Q: What surface of the target does this binder cover?

A: It covers a patch made mostly of loops on a CoA binding domain protein from Oxalobacter. A proline, a threonine and a phenylalanine offer places to pack, with arginine and lysine side chains nearby and an acidic stretch of helix at one edge.

Q: These are the two chains.

Target: MIVKDEAGIKDILQKNHVVAIVGFSTDENKGGHYVPKFLKEHGYQIVPVNPTISEGLGEKAYASLKDIPFPVDIVDCFRRAEAMPEIARDAVAIGAKVLWMQKGIESEEAAKIASDAGLKVVSDRCMLEQYTELFLK

Starting minibinder, 71 residues: GIDYANMTEAELREYTSRIYDEGYDKGATDEQMVAYLERLKAEAGGRNEEFDAVVDRLLEEYRREIAAANQ

Folding the sequences together gives this model.
């Protein structure tokens, strides 16, 4: 189910706590760093997913979604649209509840894969911006 | 060049994470990333097993995406 409305976004942000960051970056100037940093500061458990590092923001990093040994609620994606169908398949395989494609990232194929499996899908939105607008204004 | 044999753990992580980010930032295709990563592995010449392991994980990711796109 593709979620675009304010109430749906608010529900996702309130009911989900474990967020896997696919495309996590060690570069502080990139969304894949400062967005999960913001989320951690606001009570979310962040799970960096990046095959090139062993940790990020004080959390153990995993090379892939399938390596995470505990349940994940939101798969938050900072990868280009071409990568999204495989990320969606991995999100389904691990039993995630939400596929979240960050600002500038849209994939109709990934959205269909995830929504057909019962996941909620958010496209082309920044979790930091949505959280700020909905809870901190 | 890169001194693969004497690369510290911190240097390895910085170098490979930059490669990971650059593939996203520069709009390289998965095929271009595979070719680039294969060239880097050849340059390393087996002198750094940890570097080879990270490159292999990146290659696996891109190759999966290529295979899926060709379905």
């Amino acid at each position: 189910m593709i979620v675009k409305d304010e109430a749906g976004i608010k529900d996702i942000l309130q009911k989900n706590h474990v967020v896997a960051i696919v495309g996590f970056s060690t570069d502080e100037n990139k969304g894949g760093h400062y967005v999960p940093k913001f989320l951690k500061e606001h009570g979310y458990q962040i799970v960096p997913v990046n095959p090139t590092i062993s940790e990020g923001l004080g959390e153990k990093a995993y090379a892939s979604l399938k390596d995470i040994p505990f349940p994940v609620d939101i798969v938050d994606c900072f990868r280009r649209a071409e990568a999204m169908p495989e990320i969606a398949r991995d999100a389904v395989a691990i039993g995630a509840k939400v596929l979240w494609m960050q600002k500038g990232i849209e994939s109709e194929e990934a959205a269909k894969i995830a929504s057909d499996a019962g996941l909620k899908v958010v496209s082309d939105r920044c979790m930091l911006e949505q959280y700020t607008e909905l809870f901190l204004k | 060049g890169i001194d693969y044999a004497n690369m510290t753990e911190a240097e390895l992580r910085e170098y490979t994470s930059r490669i990971y980010d650059e593939g996203y930032d520069k709009g390289a295709t998965d095929e271009q990333m595979v070719a680039y990563l294969e060239r880097l592995k050849a340059e390393a010449g087996g002198r750094n097993e940890e570097f080879d392991a990270v490159v292999d994980r990146l290659l696996e990711e891109y190759r999966r995406e290529i295979a899926a796109a060709n379905q």

What kind of evidence ranks the candidates?

A: Every structure and outcome here is a computer model's prediction about the interface, not a measurement. Each candidate is made from the current lead and compared with it, beginning with the starting design.

Q: What does A28I+R57H do? The binder's Ala28, in a loop, hydrogen bonds through its backbone to target Arg80, and its Arg57, in helix 3, bonds to the backbone of target Pro51.

A: Predicted affinity decreases, and the model cannot place the binder reliably. Histidine may be too short to reach Pro51, or the branched isoleucine may strain the loop.

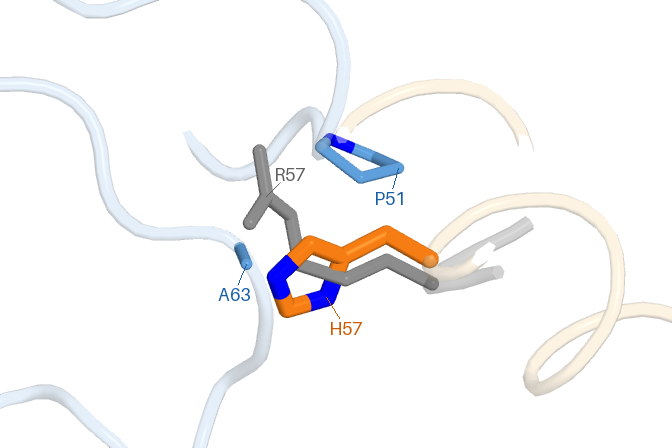
R57H beside target Pro51 and Ala63, with the old side chain in gray, the new one in orange and target residues in blue. Only one of the repeated predictions is pictured each time, with dashes for its possible hydrogen bonds; only those that persist from model to model count as bonds in the text.

Q: How about Y20W? The binder's Tyr20, in helix 1, rests against target Gly23, Asn50, Pro51, Thr52 and Arg79, and its backbone hydrogen bonds to Arg79.

A: This is predicted to be strongly deleterious, and no dependable binding geometry emerges. Being aromatic is evidently not enough here. Tyrosine touches several loops at once, and the larger indole probably fits poorly among them.

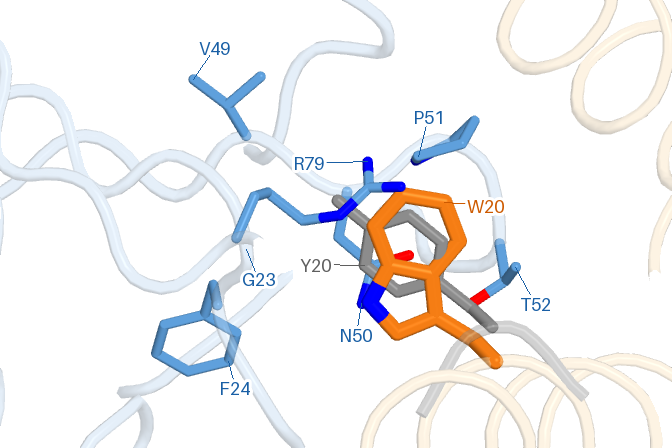
Y20W among target Gly23, Asn50, Pro51, Thr52 and Arg79.

Q: And G23W+Y24L, also in helix 1? The backbone of binder Gly23 bonds to target Arg80, while binder Tyr24 lies against target Phe78, Arg79 and Arg80.

A: By the model, this candidate is far less likely to bind, and its position is uncertain. Leucine lacks the flat ring that suits phenylalanine and arginine neighbors, and tryptophan may crowd a place where there was no side chain. Either could be responsible.

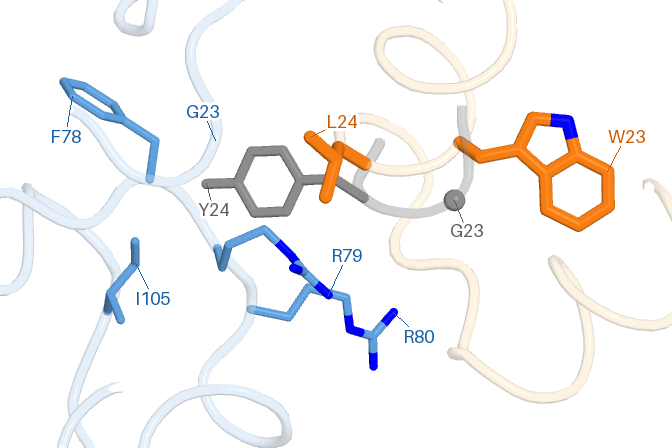
G23W+Y24L with target Phe78, Arg79, Arg80 and Ile105.

Q: In binder helix 3, Leu58 touches target Pro51 and Thr52, and Tyr62 hydrogen bonds to target Arg79. What comes of L58Q+Y62K?

A: Predicted affinity falls sharply, leaving no trustworthy contacts to inspect. Plausibly, glutamine makes a greasy contact too polar, or lysine is repelled by Arg79.

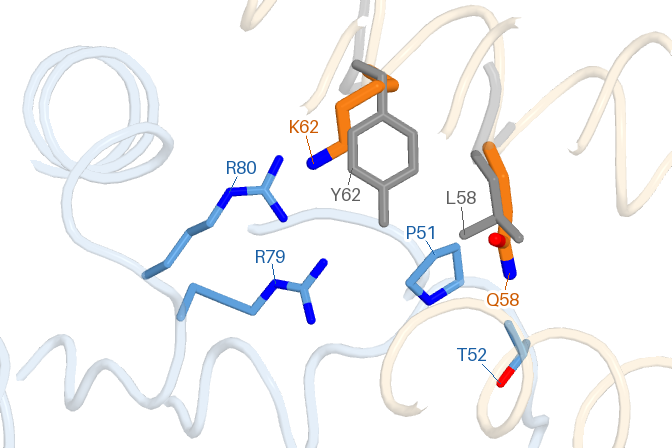
L58Q+Y62K, overlaid on the earlier design's pose, near target Pro51, Thr52, Arg79 and Arg80.

Q: What about S17V+D30K? The binder's Ser17, in helix 1, only grazes target Thr26, Thr52 and Ile53, and its Asp30, in helix 2, forms a salt bridge with target Arg80.

A: The pair is predicted to be highly deleterious, and the complex is poorly defined. Reversing the charge opposite Arg80 would turn attraction into repulsion, though valine, which is branched and cannot form side-chain hydrogen bonds, may contribute.

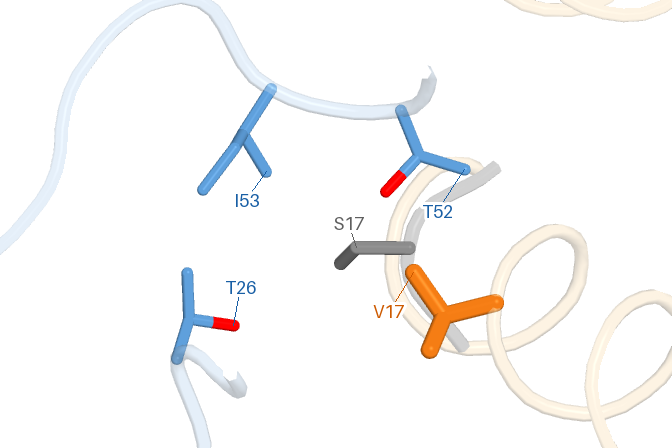
S17V with target Thr26, Thr52 and Ile53.

Q: How does T16H+A68Y fare? Binder Thr16, in helix 1, sits against target Thr52, and binder Ala68, in helix 3, brushes target Glu86 and Arg89.

A: Binding becomes much less likely in the model, which finds no convincing placement. Both substitutions put rings in place of small side chains, so either might hold its helix away from the target.

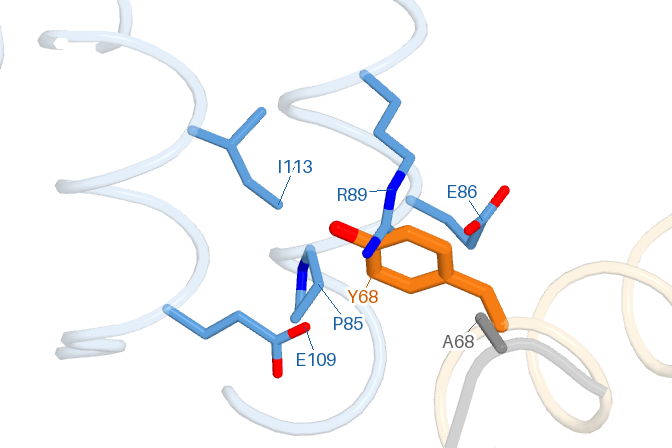
A68Y, superimposed on the earlier design's pose, near target Pro85, Glu86 and Arg89.

Q: Y20W+D21P changes binder Tyr20 among the target loops again, along with its neighbor Asp21, which hydrogen bonds to target Ser25 and touches target Lys30. What is the result?

A: Predicted affinity decreases greatly, with no reliable arrangement of the chains. Y20W does that alone, so proline's share is unknown, although it removes the carboxylate and generally disrupts helices.

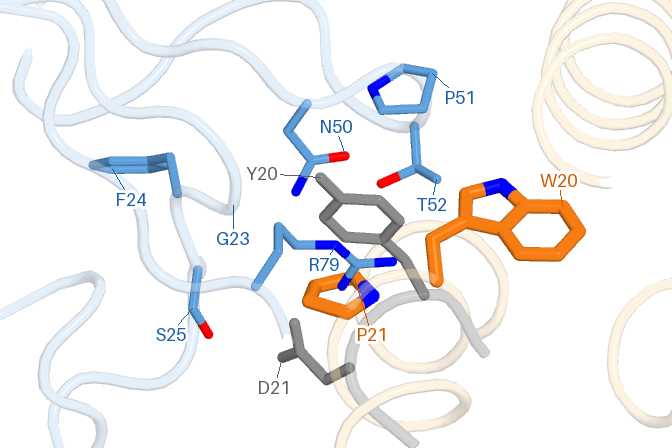
Y20W+D21P, laid over the earlier design's pose, with target Ser25, Asn50, Pro51, Thr52 and Arg79.

Q: And S17Q+D30Y, replacing the binder's lightly touching Ser17 and the aspartate paired with target Arg80?

A: This too is predicted to be strongly deleterious, and its contacts are unresolved. Both candidates that lose the Asp30 salt bridge fare badly, which suggests the negative charge matters. Both also change Ser17, so the cause stays open.

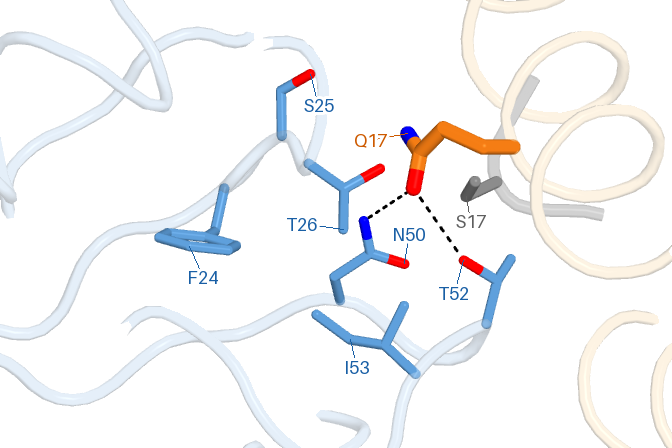
S17Q near target Ser25, Thr26, Thr52 and Ile53.

Q: What happens with Y20Q+Y62W? It replaces the binder tyrosine lying among the target loops and the one whose side chain bonds to target Arg79.

A: The model rates it far less likely to bind and settles on no clear orientation. Glutamine gives up the ring at position 20, and tryptophan gives up the hydroxyl at 62. Together with Y20W, this hints that position 20 needs tyrosine's particular shape, though Y20Q is not isolated.

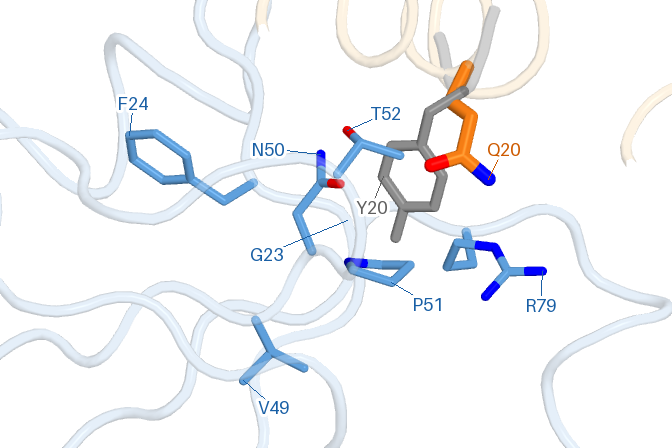
Y20Q with target Gly23, Asn50, Pro51, Thr52 and Arg79.

Q: Consider R57F+R64K, in helix 3. Binder Arg57 bonds to the target's Pro51 backbone, and binder Arg64 forms salt bridges with target Glu86 and Asp90, close to the like charge of target Lys66.

A: There is a large decrease in predicted affinity, and the modelled complex is unreliable. Phenylalanine cannot donate the hydrogen bond. Lysine keeps the charge, but may span two carboxylates less well than arginine's broad tip.

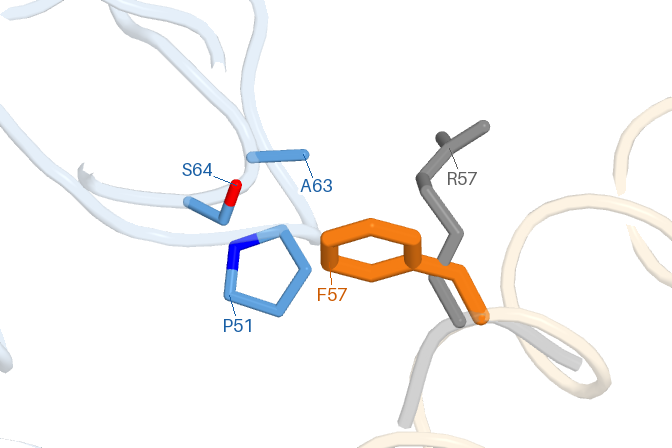
R57F, placed on the earlier design's pose, beside target Pro51, Ala63 and Ser64.

Q: So the starting design is still the current lead. What does G27N do, at a binder loop glycine with no consistent target contact?

A: Predicted affinity increases, and this candidate becomes the current lead. Asn27 has no consistent contact either. Elsewhere, binder Tyr20 gains a hydrogen bond to the target's Gly23 backbone, binder Tyr24 reaches target Ile105, and binder Arg57 settles against target Pro51, while binder Leu58 leaves Pro51 and Thr52. The effect may be indirect, through the shape of the loop.

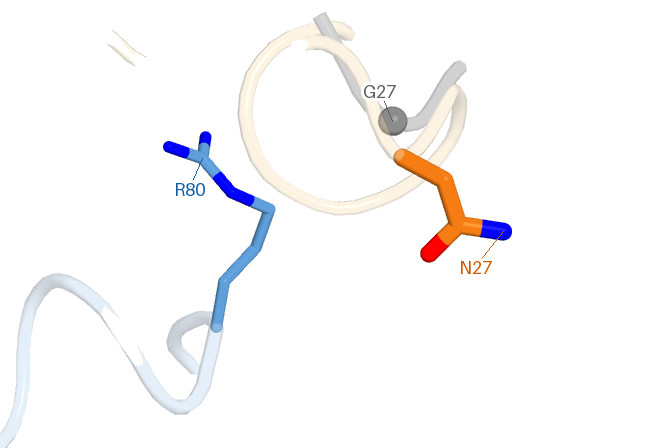
G27N with target Arg80.

Q: In this lead, binder Glu65 in helix 3 lies against target Ala83 and Glu86. What about E65G?

A: It is predicted to be deleterious and is not kept. Glycine only skims Glu86, and a new salt bridge from binder Glu61 to target Arg79 does not compensate. Lost packing and a more flexible helix are the likely costs.

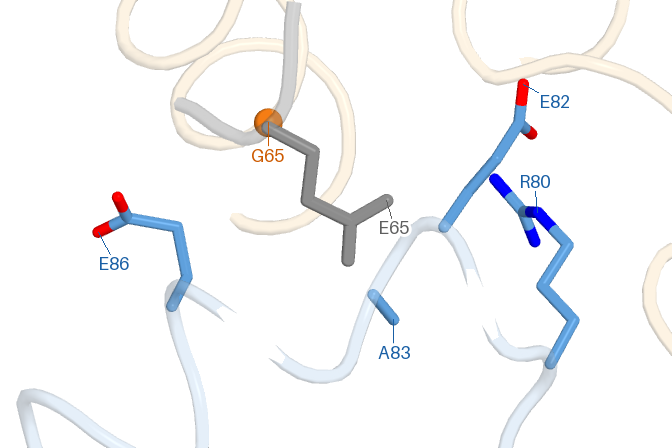
E65G near target Arg80, Glu82, Ala83 and Glu86.

Q: How does A28H+E61M compare? Binder Ala28 has its backbone bond to target Arg80, and binder Glu61, in helix 3, scarcely meets target Pro51 and Ala63.

A: By the model it is far more likely to bind, so both substitutions join G27N in the current lead. His28 keeps the backbone bond, and Met61 nestles against target Pro51 and Arg79. Binder Asn27 now bonds to Arg80, and binder Leu58 returns to Pro51 and Thr52, although the binder's Tyr20 and Tyr24 lose touch with target Arg79 and Ile105, respectively. A flexible, nonpolar methionine plausibly suits the proline ring and arginine's hydrocarbon stem, but this candidate cannot apportion the credit.

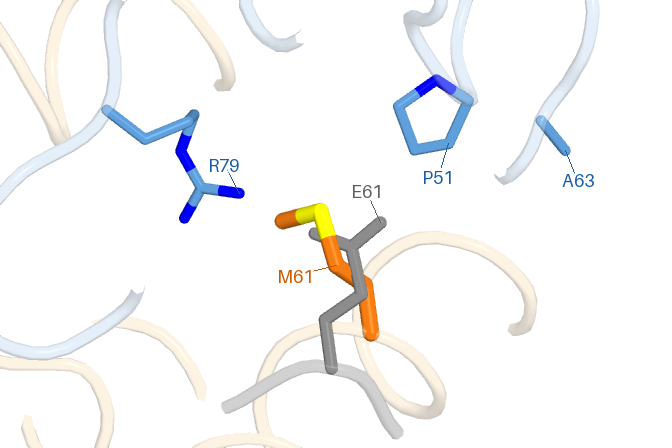
E61M with target Pro51, Ala63 and Arg79.

Q: What of D21N? Binder Asp21 hydrogen bonds to target Ser25 and now sits near the like charge of target Asp27.

A: Predicted affinity drops steeply. Asn21 hardly reaches Ser25, and binder Asn27 loses its bond to target Arg80, though binder Ser17 gains one to target Thr52. The two side chains are similar in size, so the charged hydrogen bond seems to be worth more than any relief from repulsion.

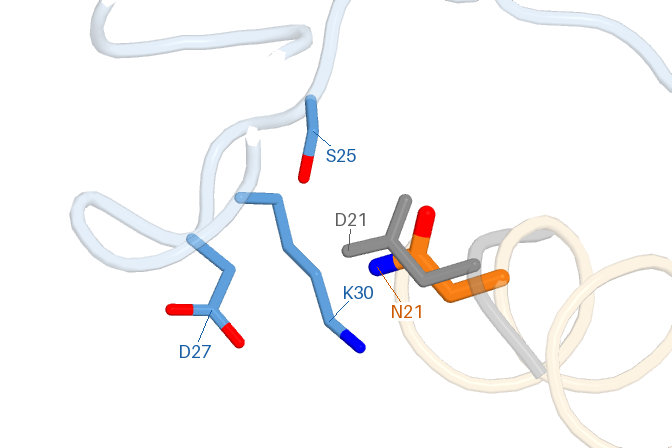
D21N beside target Ser25, Asp27 and Lys30.

Q: And D25Q+R64N? Binder Asp25, in helix 1, forms a salt bridge with target Lys30, as binder Arg64 does with target Glu86 and Asp90.

A: The combination is predicted to be very deleterious. Those bridges vanish, leaving Gln25 just brushing Lys30 and Asn64 just brushing Glu86. Binder Asn27 also releases target Arg80, and new contacts from the binder's Ser17, Tyr20 and Gly23 do not make up the difference. Charge pairing probably matters at one or both sites.

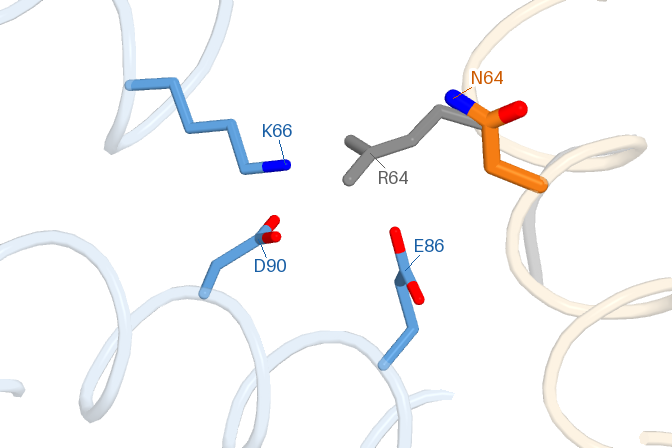
R64N with target Lys66, Glu86 and Asp90.

Q: What follows from T16A+Y24W? Binder Thr16 leans on target Thr52, and binder Tyr24 on target Phe78, Arg79 and Arg80.

A: The model makes binding much less likely. Ala16 keeps only a faint contact, and Trp24 has no lasting one. Binder Asp25 switches from target Lys30 to Arg79, binder Glu22 meets Phe78, and binder Asn27 loses Arg80. This suggests that helix 1 shifts, perhaps because the indole does not fit, though the smaller alanine may also play a part.

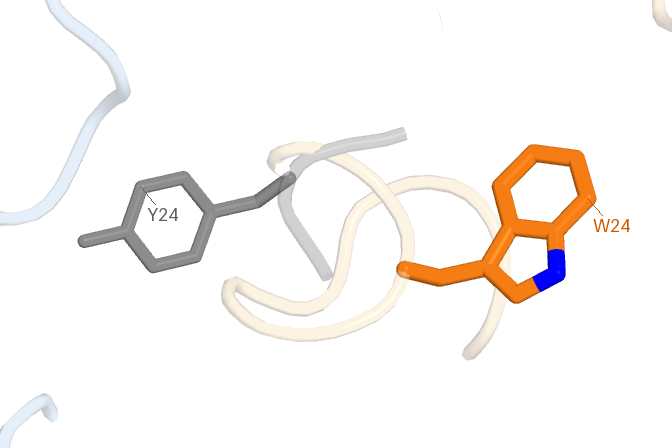
Y24W, with the old binder overlaid on the new pose and no target residue near enough to draw.

Q: How about L12V+L58M? Binder Leu12, in helix 1, has no regular contact with the target, and binder Leu58 lies on target Pro51 and Thr52.

A: This is predicted to be beneficial, and both substitutions enter the current lead. Val12 stays out of contact and Met58 touches the same residues, so the contacts do not explain the gain. Methionine may mold better to the surface, or valine may adjust the binder's own packing.

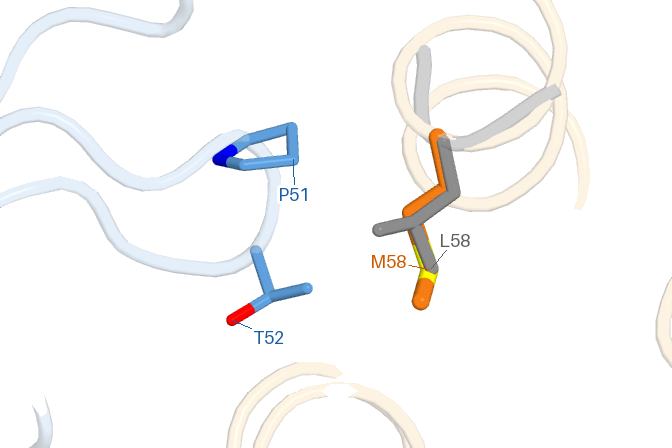
L58M with target Pro51 and Thr52.

Q: What does H28A+R47Q do? Both are in binder loops, where His28 bonds through its backbone to target Arg80 and Arg47 has no persistent target partner.

A: It is predicted to be about neutral, so the current lead stands. Ala28 makes the same backbone bond, and Gln47 likewise has no partner. Histidine therefore looks dispensable, which points to Met61 for the earlier gain, provided R47Q is not masking a loss.

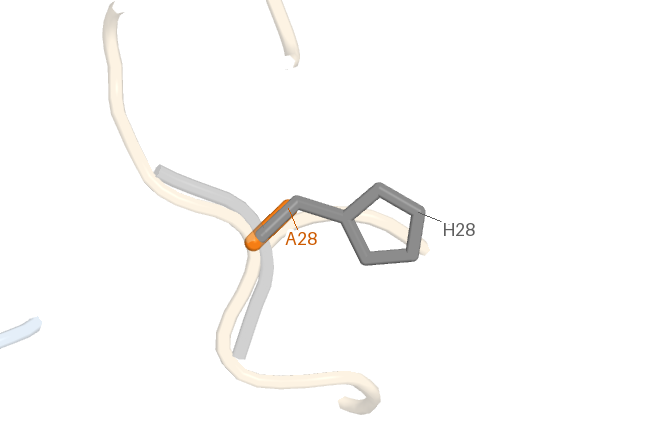
H28A, with no target residue close enough to be shown.

Q: Which design ranks highest overall?

A: The one carrying L12V+G27N+A28H+L58M+E61M. Its predicted affinity is far above that of the starting design, and its interface is modelled with confidence.

Its sequence is: GIDYANMTEAEVREYTSRIYDEGYDKNHTDEQMVAYLERLKAEAGGRNEEFDAVVDRMLEMYRREIAAANQ

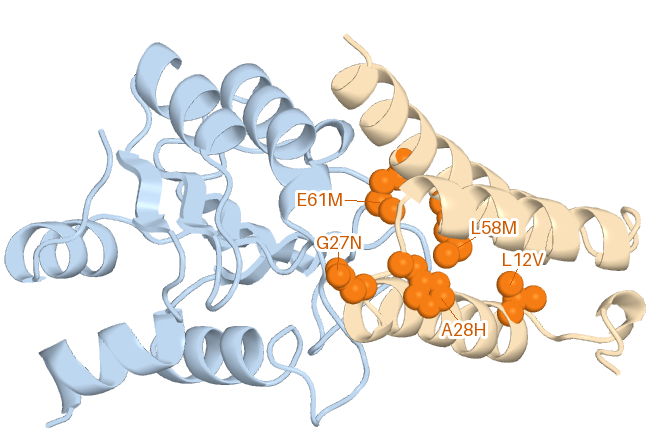
The whole final complex, with the target in pale blue, the binder in pale orange and side chains that differ from the start as orange spheres.

Q: What does this target want from a binder?

A: The predictions favor tyrosines at binder positions 20 and 24, the first against target Gly23 and Asn50 to Thr52, the second against target Phe78 to Arg80. They favor flexible, nonpolar methionines at binder positions 58 and 61 around target Pro51, with the binder's Thr16 and Val54 covering target Thr52.

Around that packing, they favor matched polar partners: binder Asp21 for target Ser25, Asp25 for target Lys30, Asn27 for target Arg80, Arg57 for the target's Pro51 backbone, and Arg64 for target Glu86 and Asp90. Binder Glu65 both packs against the target helix and pairs with target Arg79. Binder Asp30 seems worth keeping, while position 28 works through its backbone and accepts alanine or histidine.

The clearest things to avoid, by the model, are tryptophan at binder position 20, asparagine at 21 and glycine at 65. Paired substitutions also argue, less directly, against replacing the binder's Tyr24 or Tyr62, removing its salt bridges, or putting bulky rings where its small residues face the target.